Designing a minibinder against an NtrC family response regulator

A tyrosine projects from a helix of the target, a DNA-binding NtrC family response regulator from the Rhizobium/Agrobacterium group. Around it lie hydrophobic and charged side chains, the site addressed by an 80-residue helical minibinder. All structures and binding outcomes here are computed rather than measured.

Target sequence, possibly a single domain: MQADEVETILVASSDALQRSMIAKYLRECGYSVIEATGFDDARIAIGHYEVDVVVSDTQMRDGTGFDLSTYIRSRHLDIEIILTQSLVKTAQVAGDLCEQGPLDQPYHPQRLVDEIKRLRAVR

Starting binder: MEEISEERREERETALLILVKLAEKMFENGDSKELQKLFLKTFKKLKKEFKDDEELQEKIEFVYTLMKHRNKRLQKKKKQ

Predicted structure:
Amino acid sequence: MQADEVETILVASSDALQRSMIAKYLRECGYSVIEATGFDDARIAIGHYEVDVVVSDTQMRDGTGFDLSTYIRSRHLDIEIILTQSLVKTAQVAGDLCEQGPLDQPYHPQRLVDEIKRLRAVR
Amino acid sequence: MEEISEERREERETALLILVKLAEKMFENGDSKELQKLFLKTFKKLKKEFKDDEELQEKIEFVYTLMKHRNKRLQKKKKQ
Repeated sequence: MQADEVETILVASSDALQRSMIAKYLRECGYSVIEATGFDDARIAIGHYEVDVVVSDTQMRDGTGFDLSTYIRSRHLDIEIILTQSLVKTAQVAGDLCEQGPLDQPYHPQRLVDEIKRLRAVR
Repeated sequence: MEEISEERREERETALLILVKLAEKMFENGDSKELQKLFLKTFKKLKKEFKDDEELQEKIEFVYTLMKHRNKRLQKKKKQ
């Protein structure tokens, strides 16, 4: 991650309406958003673009968010991944990202990274 | 047995699409109170009309929750 800044978010979901709505919302908050329709699409996008954060469904048609997390770690990529298991949680994650985004809070990019890590923690 | 369900299935899909299209218009038209009122009215109608359809309820609740966060953000910007 360009130390302490989040500017590009990849949204990985097989649900076109959900994916489009989340992307529109995050773009309105100032993020660059890349949409991926599934695991392979997301993996290719990660290799092609500089992605700071991935917000991914846990279950996709051609793979899982866990598979994507494993791919990111095995390639030693500096990308934070947030896995969501429900539509409501996905909407909440999007809301939190907009509240803590670099354009909304430029003085605290490290707080945003910490908040993303808290949101993706599955304990 | 209940092939009439295909017409009902189309009604469900159309209902969700209407709500999503209203949300999309709100993104295109900034902070429109008229669109916001229509969106909320439509949401409440769908929530009542399809209250036994858990899958549809979850999807319309997602759209509503996202647009509620947006509205809150836009109202904060107005005060600034």

The tyrosine is the target's Y25. Initially the binder's first helix lays L16 and V20 against target L17, A23 against M21, and F27 against K24, Y25 and E28. Its third helix contributes F62 and L66 to the hydrophobic contact, while R70 and R73 form salt bridges with target E28. Each round mutates the binder and is compared with the working design, the best so far.

Round 1. F62->K + T65->W is predicted to diminish binding sharply. Binder F62 had nestled among target Q18, M21, I22, L87 and A91, with T65 also touching A91. The variant has no reliable placement. Burying lysine's charge is probably costly, and tryptophan may crowd its neighbours, but the effects cannot be separated.

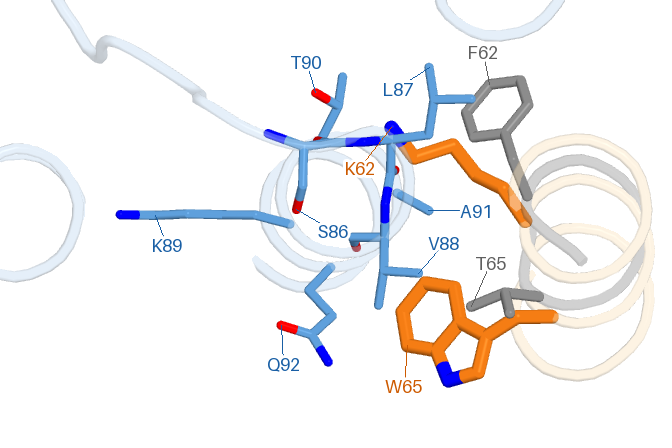
F62->K + T65->W overlaid on the earlier pose near target L87, V88 and A91, with old side chains gray, new ones orange and target residues blue. Here and below, any dashes link polar atoms that lie close in one sampled model; some don't hold up in repeat predictions, and the text doesn't count them.

Round 2. With E24->S + L66->Q + R73->M, predicted binding falls steeply. Binder E24 had touched target K24, L66 had covered M21, I22, Y25 and A91, and R73 had hydrogen-bonded to Y25 while pairing with E28. No convincing complex forms. Glutamine may be too polar for the patch under L66, though any of the mutations could contribute.

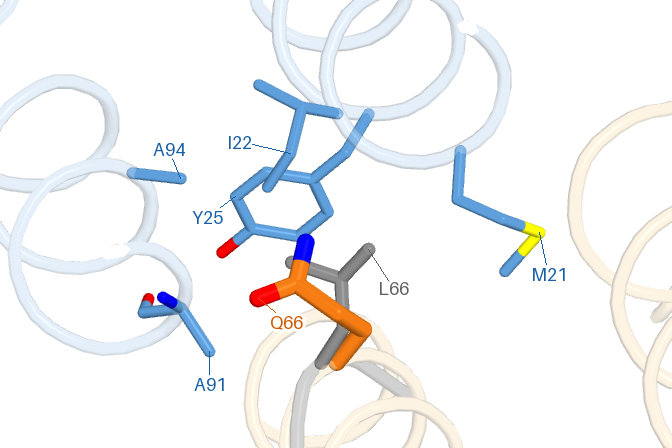
L66->Q overlaid on the earlier pose beside target M21, I22, Y25 and A91.

Round 3. L66->A + R73->T greatly diminishes predicted binding, leaving the binder's position uncertain. Both side chains become shorter. Alanine probably leaves a gap over target M21 and Y25, and threonine cannot reproduce arginine's salt bridge with E28.

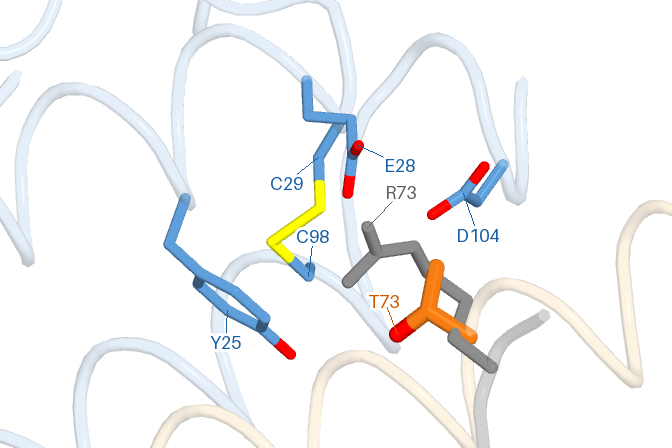
R73->T overlaid on the earlier pose near target Y25, E28 and C29.

Round 4. A large loss of binding is predicted for V20->L + F62->W + V63->I. Binder L20 still meets target L17, and W62 keeps most of phenylalanine's partners, exchanging A91 for V88. However, I63 loses valine's faint touch on target M21, and binder L16 leaves L17, although D24-like pairing appears between binder E24 and target K24. Every replacement is larger, so crowding is a plausible cause.

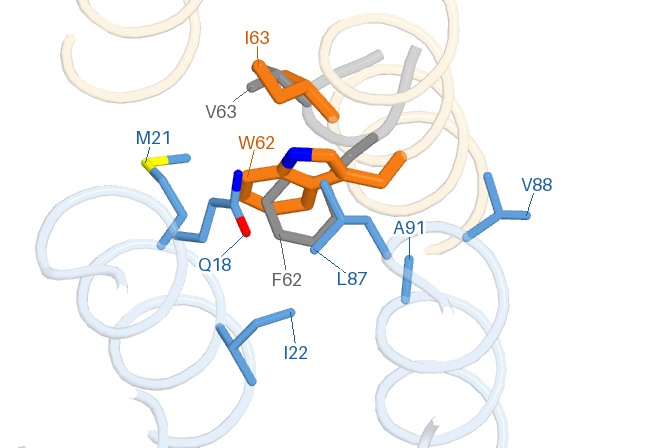
F62->W + V63->I near target Q18, M21, I22, L87 and V88.

Round 5. K59->I + L66->M is expected to diminish binding severely, and the model cannot settle on a complex. Binder K59 had only grazed target D15 and L87. Methionine keeps position 66 hydrophobic, but its longer, flexible chain may fit M21 and Y25 poorly. The lost lysine could equally matter.

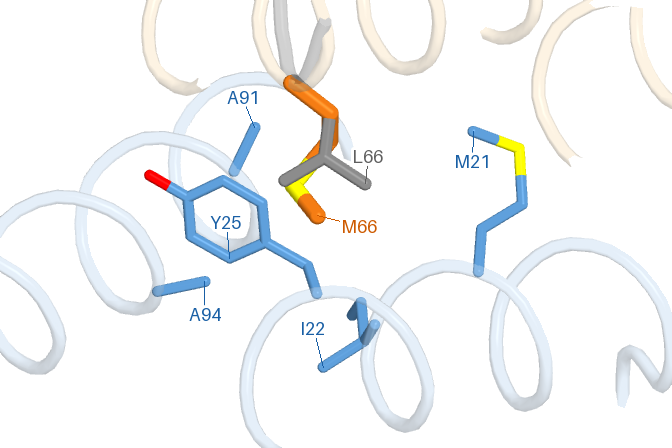
L66->M beside target M21, I22, Y25 and A91.

Round 6. Predicted binding drops heavily with F27->L + R73->F, and no dependable pose remains. Leucine replaces the flat ring that lay across target K24, Y25 and E28, while phenylalanine removes arginine's polar bonds to Y25 and E28. Either loss might unsettle this end of the interface.

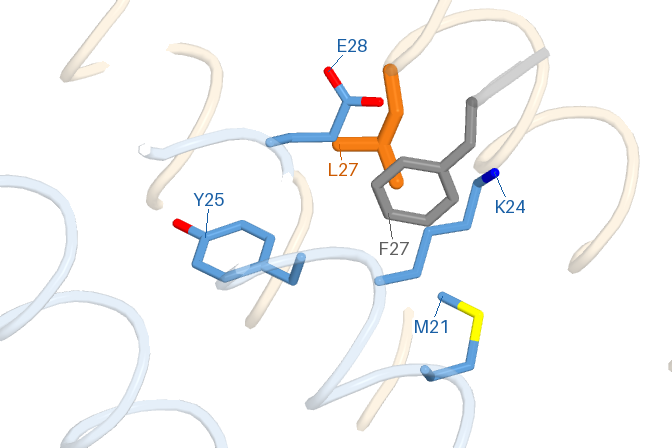
F27->L facing target M21, K24, Y25 and E28.

Round 7. F27->E + F62->W is predicted to diminish binding drastically. The binder has no trustworthy placement. Glutamate trades an aromatic contact for a negative charge near target E28, which may repel it, and tryptophan again enlarges the ring beside M21 and I22. The starting binder remains the working design.

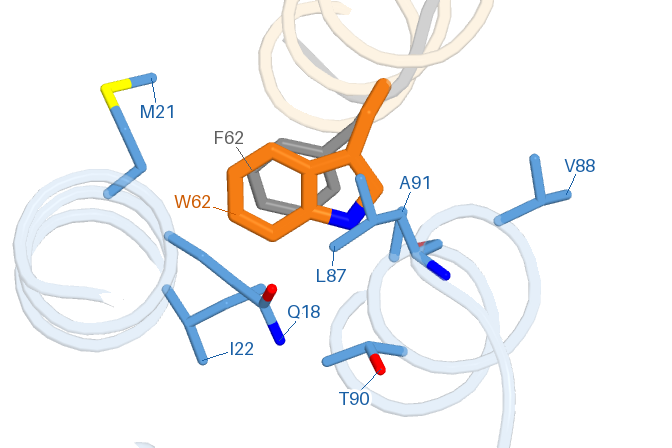
F62->W overlaid on the earlier pose among target Q18, M21, I22, L87 and A91.

Round 8. E24->D + R73->Y is predicted to boost binding. Binder D24 forms a salt bridge with target K24, which glutamate had merely touched. Y73 gives up arginine's bonds to Y25 and E28 and rests against C29 and C98. Elsewhere, binder V20 and V63 engage target M21 as A23 withdraws, and H69 gains a backbone hydrogen bond with Y25. The shorter acid may position its charge better, but neither mutation is tested alone. Both enter the working design.

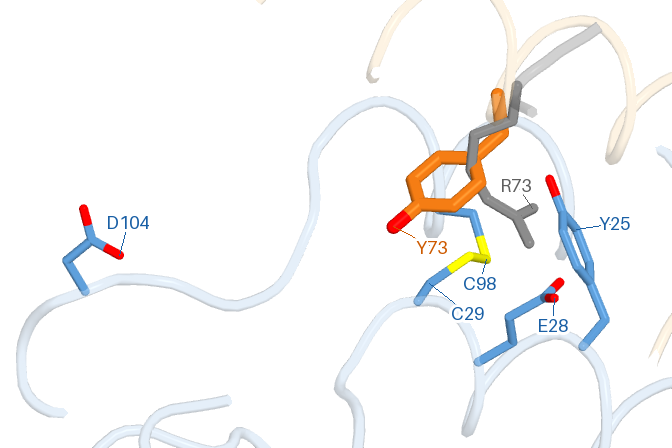
R73->Y near target Y25, E28, C29 and C98.

Round 9. For E58->W + R70->K + Y73->R, the prediction is greatly diminished binding, with no clear docking position. Binder E58 had touched target L87, R70 had lain against Y25 while pairing with E28, and Y73 had met C29 and C98. Lysine keeps the charge but lacks arginine's flat guanidinium group, and tryptophan adds considerable bulk. Which matters more is unresolved.

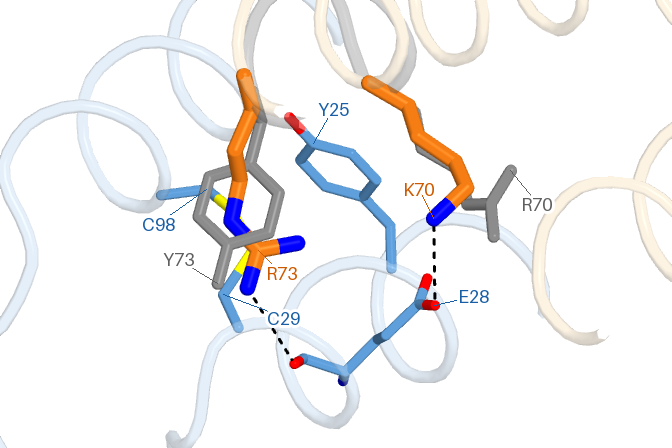
Y73->R + R70->K near target Y25, E28, C29 and C98.

Round 10. S32->H + L66->V + H69->L boosts predicted binding. Binder V66 keeps target M21 and Y25 but releases I22 and A91. L69 exchanges histidine's hydrogen bonds with Y25 and Q92 for nonpolar contact with Y25 and A91. Binder A23 and F27 now reach M21 as V20 leaves it, and K59 meets L17. Loop residue 32 has no lasting target contact in either form. Valine and leucine may share the hydrophobic surface more comfortably, although the gain belongs to the whole set. All three mutations are carried forward.

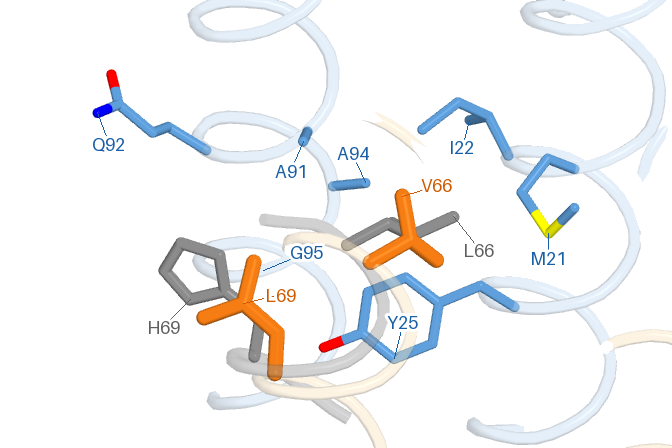
L66->V + H69->L beside target M21, Y25, A91 and Q92.

Round 11. M26->L + Y73->R leaves predicted binding about the same. Binder residue 26 stays clear of the target. R73 retains the C29 contact and hydrogen-bonds to the backbone of target C98, while binder L69 loses Y25. Tyrosine thus appears dispensable at 73 in this setting, but the working design is kept.

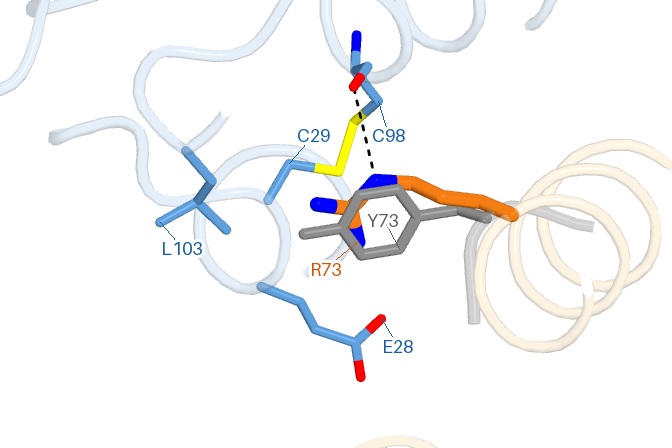
Y73->R near target E28, C29 and C98.

Round 12. Little change in binding is predicted for E10->K + R12->S + M26->L. These first-helix positions make no persistent target contact before or after, which probably explains why even a charge reversal is tolerated. The mutations are not adopted.

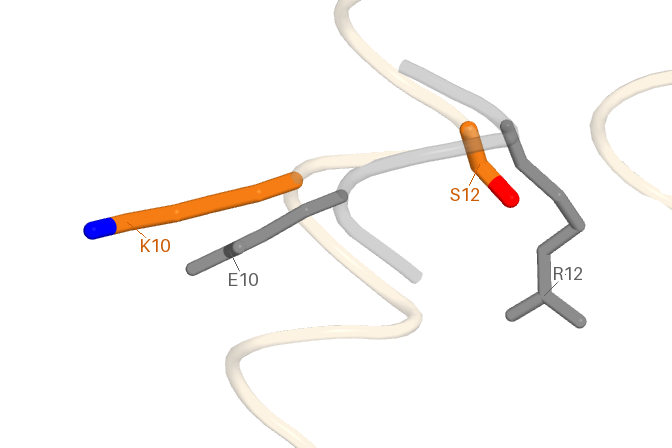
E10->K + R12->S, with no target residue close enough to be drawn.

Round 13. Q36->H + Y73->R + K76->R has essentially no effect on predicted binding. Binder residue 36, in the second helix, lies outside the interface. R73 still touches target C29, and R76 preserves lysine's salt bridge with E99, though L69 slips off A91. Either basic residue seems able to serve at 76. The working design stands.

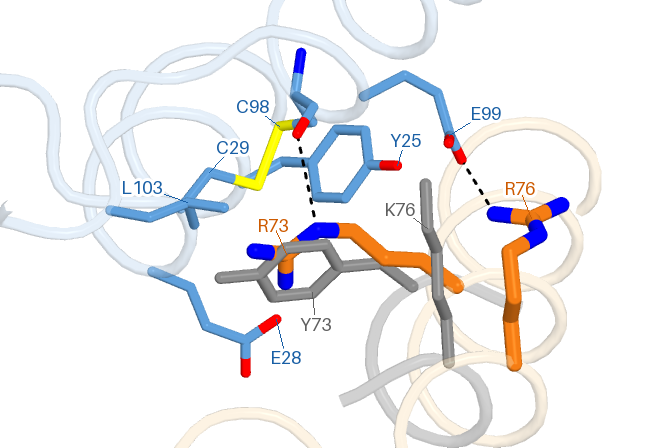
Y73->R + K76->R near target C29, C98 and E99.

Round 14. Predicted binding holds steady with L38->E + Y73->R. Binder residue 38 does not engage the target in either form, and arginine again takes over the C29 contact. Binder L69 loses A91 without evident cost. Neither mutation is retained.

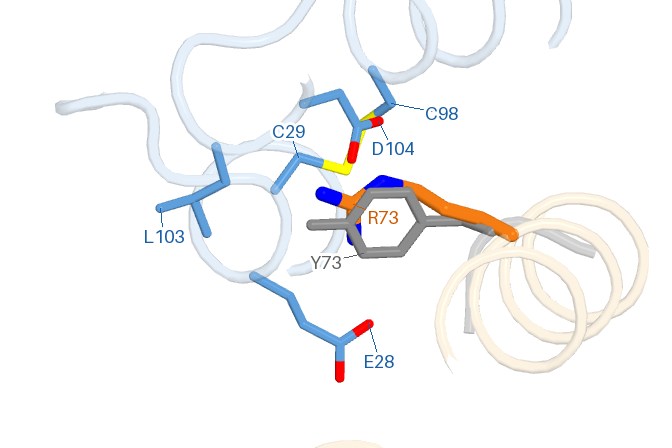
Y73->R beside target E28, C29 and C98.

Round 15. K21->E + Y73->R is predicted to diminish binding sharply. R73 touches target E28, C29 and C98 and bonds to the E28 backbone. Yet binder A23 loses target M21, and F27 loses both M21 and K24. Since arginine at 73 was tolerated in rounds 11, 13 and 14, suspicion falls on the charge reversal at binder position 21. That residue makes no steady target contact, so any effect is presumably indirect.

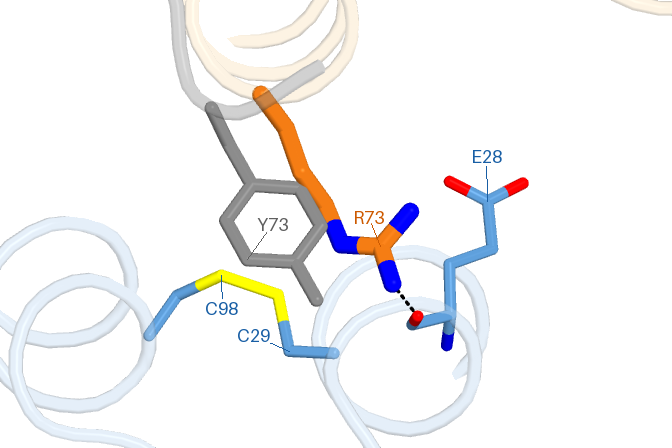
Y73->R next to target E28, C29 and C98.

Round 16. A steep decline in predicted binding follows N71->S + K76->R. Binder R76 only brushes target E99, losing the salt bridge, and R70 comes near the like-charged K24. A23 and F27 shed the same contacts as in round 15. Arginine at 76 was tolerated in round 13, so serine at 71 may be responsible, but its lack of target contacts leaves the mechanism unclear.

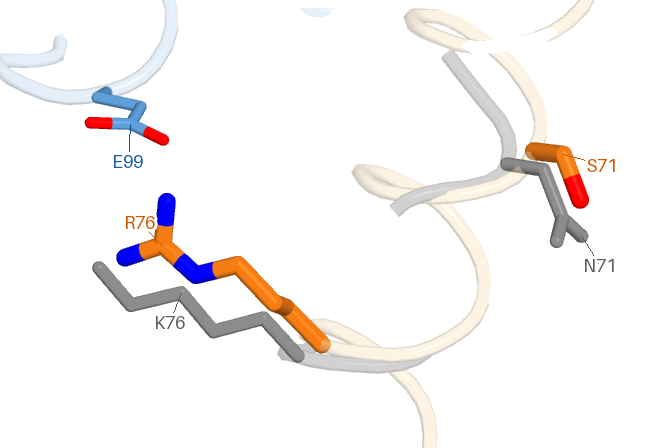
K76->R + N71->S with target E99.

Round 17. L16->M + V66->Y strongly diminishes predicted binding. Binder M16 still touches target L17. Y66 extends beyond M21 and Y25 to K24 and Y107, hydrogen-bonding to E28 and the Y25 backbone. The binder shifts, gaining salt bridges to target D15 and R120, but F27 loses Y25 and F62 loses L17 and Q18. The bulky ring probably makes its new contacts at the expense of the overall fit.

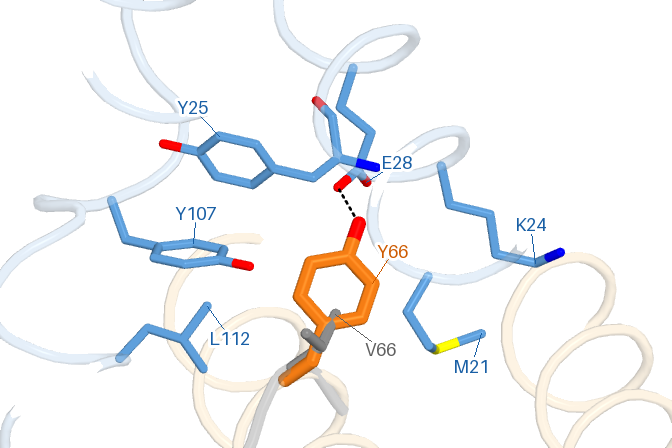
V66->Y near target M21, K24, Y25, E28 and Y107, with the old binder overlaid on the new pose.

Round 18. T65->E + Y73->F is expected to leave binding roughly unchanged. Binder E65 keeps only a faint touch on target A91, while F73 lies against E28, C29 and C98, and L69 reaches G95. Neither tyrosine's hydroxyl nor threonine's contact appears essential. The working design stays.

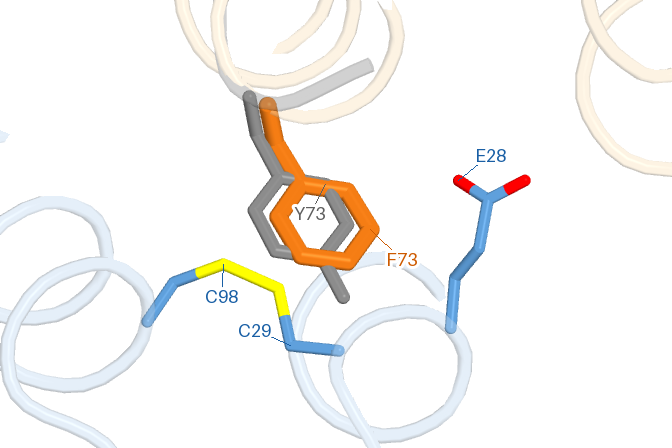
Y73->F beside target E28, C29 and C98.

Round 19. F27->G + M67->Q + K76->I is predicted to diminish binding greatly, and no credible pose emerges. Glycine removes the ring spanning target M21, K24, Y25 and E28 and may also loosen the helix. Isoleucine cannot pair with E99, while binder M67 had only skimmed M21. The first two of these losses seem the likelier causes.

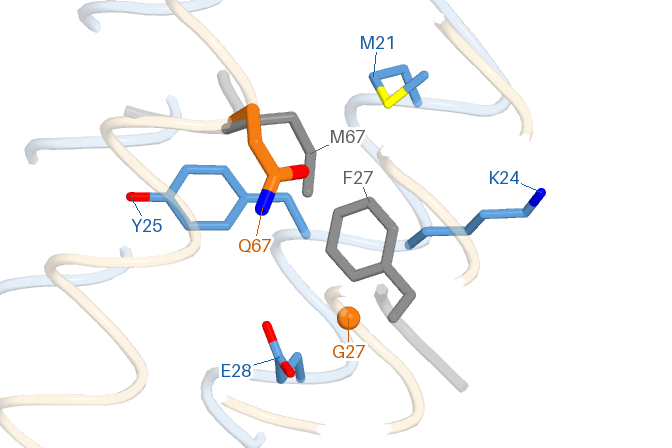
F27->G + M67->Q overlaid on the earlier pose near target M21, K24, Y25 and E28.

The best design is that of round 10, carrying E24->D + S32->H + L66->V + H69->L + R73->Y. Its interface is modelled with confidence, and its predicted binding is far better than the starting binder's.

Final binder: MEEISEERREERETALLILVKLADKMFENGDHKELQKLFLKTFKKLKKEFKDDEELQEKIEFVYTVMKLRNKYLQKKKKQ

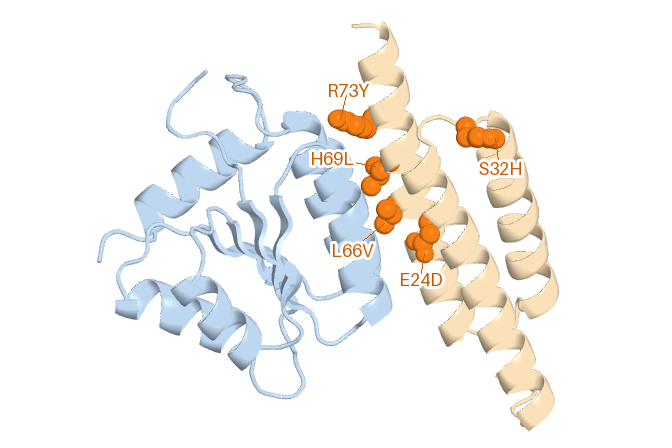
The final complex, with the target pale blue, the binder pale orange and the side chains that differ from the start as orange spheres.

The predictions favor a closely fitted hydrophobic surface over target L17, M21, Y25 and A91, bordered by complementary charges. Because mutations always came in groups, individual preferences are inferences. Keep phenylalanine at binder positions 27 and 62, since every variant replacing either fared much worse. Compact valine at 66 works with leucine at 69, supported by modest nonpolar side chains at 16, 20, 23 and 63. Around the rim, the favored pairs are binder D24 with target K24, R70 with E28, and K76 with E99. Position 73, beside target C29, accepts tyrosine, phenylalanine or arginine in the final setting.

The predictions argue against adding bulk at 62 or 66 and against putting charged or strongly polar groups on the central patch. They also suggest caution at binder K21 and N71, which may support the interface without touching the target.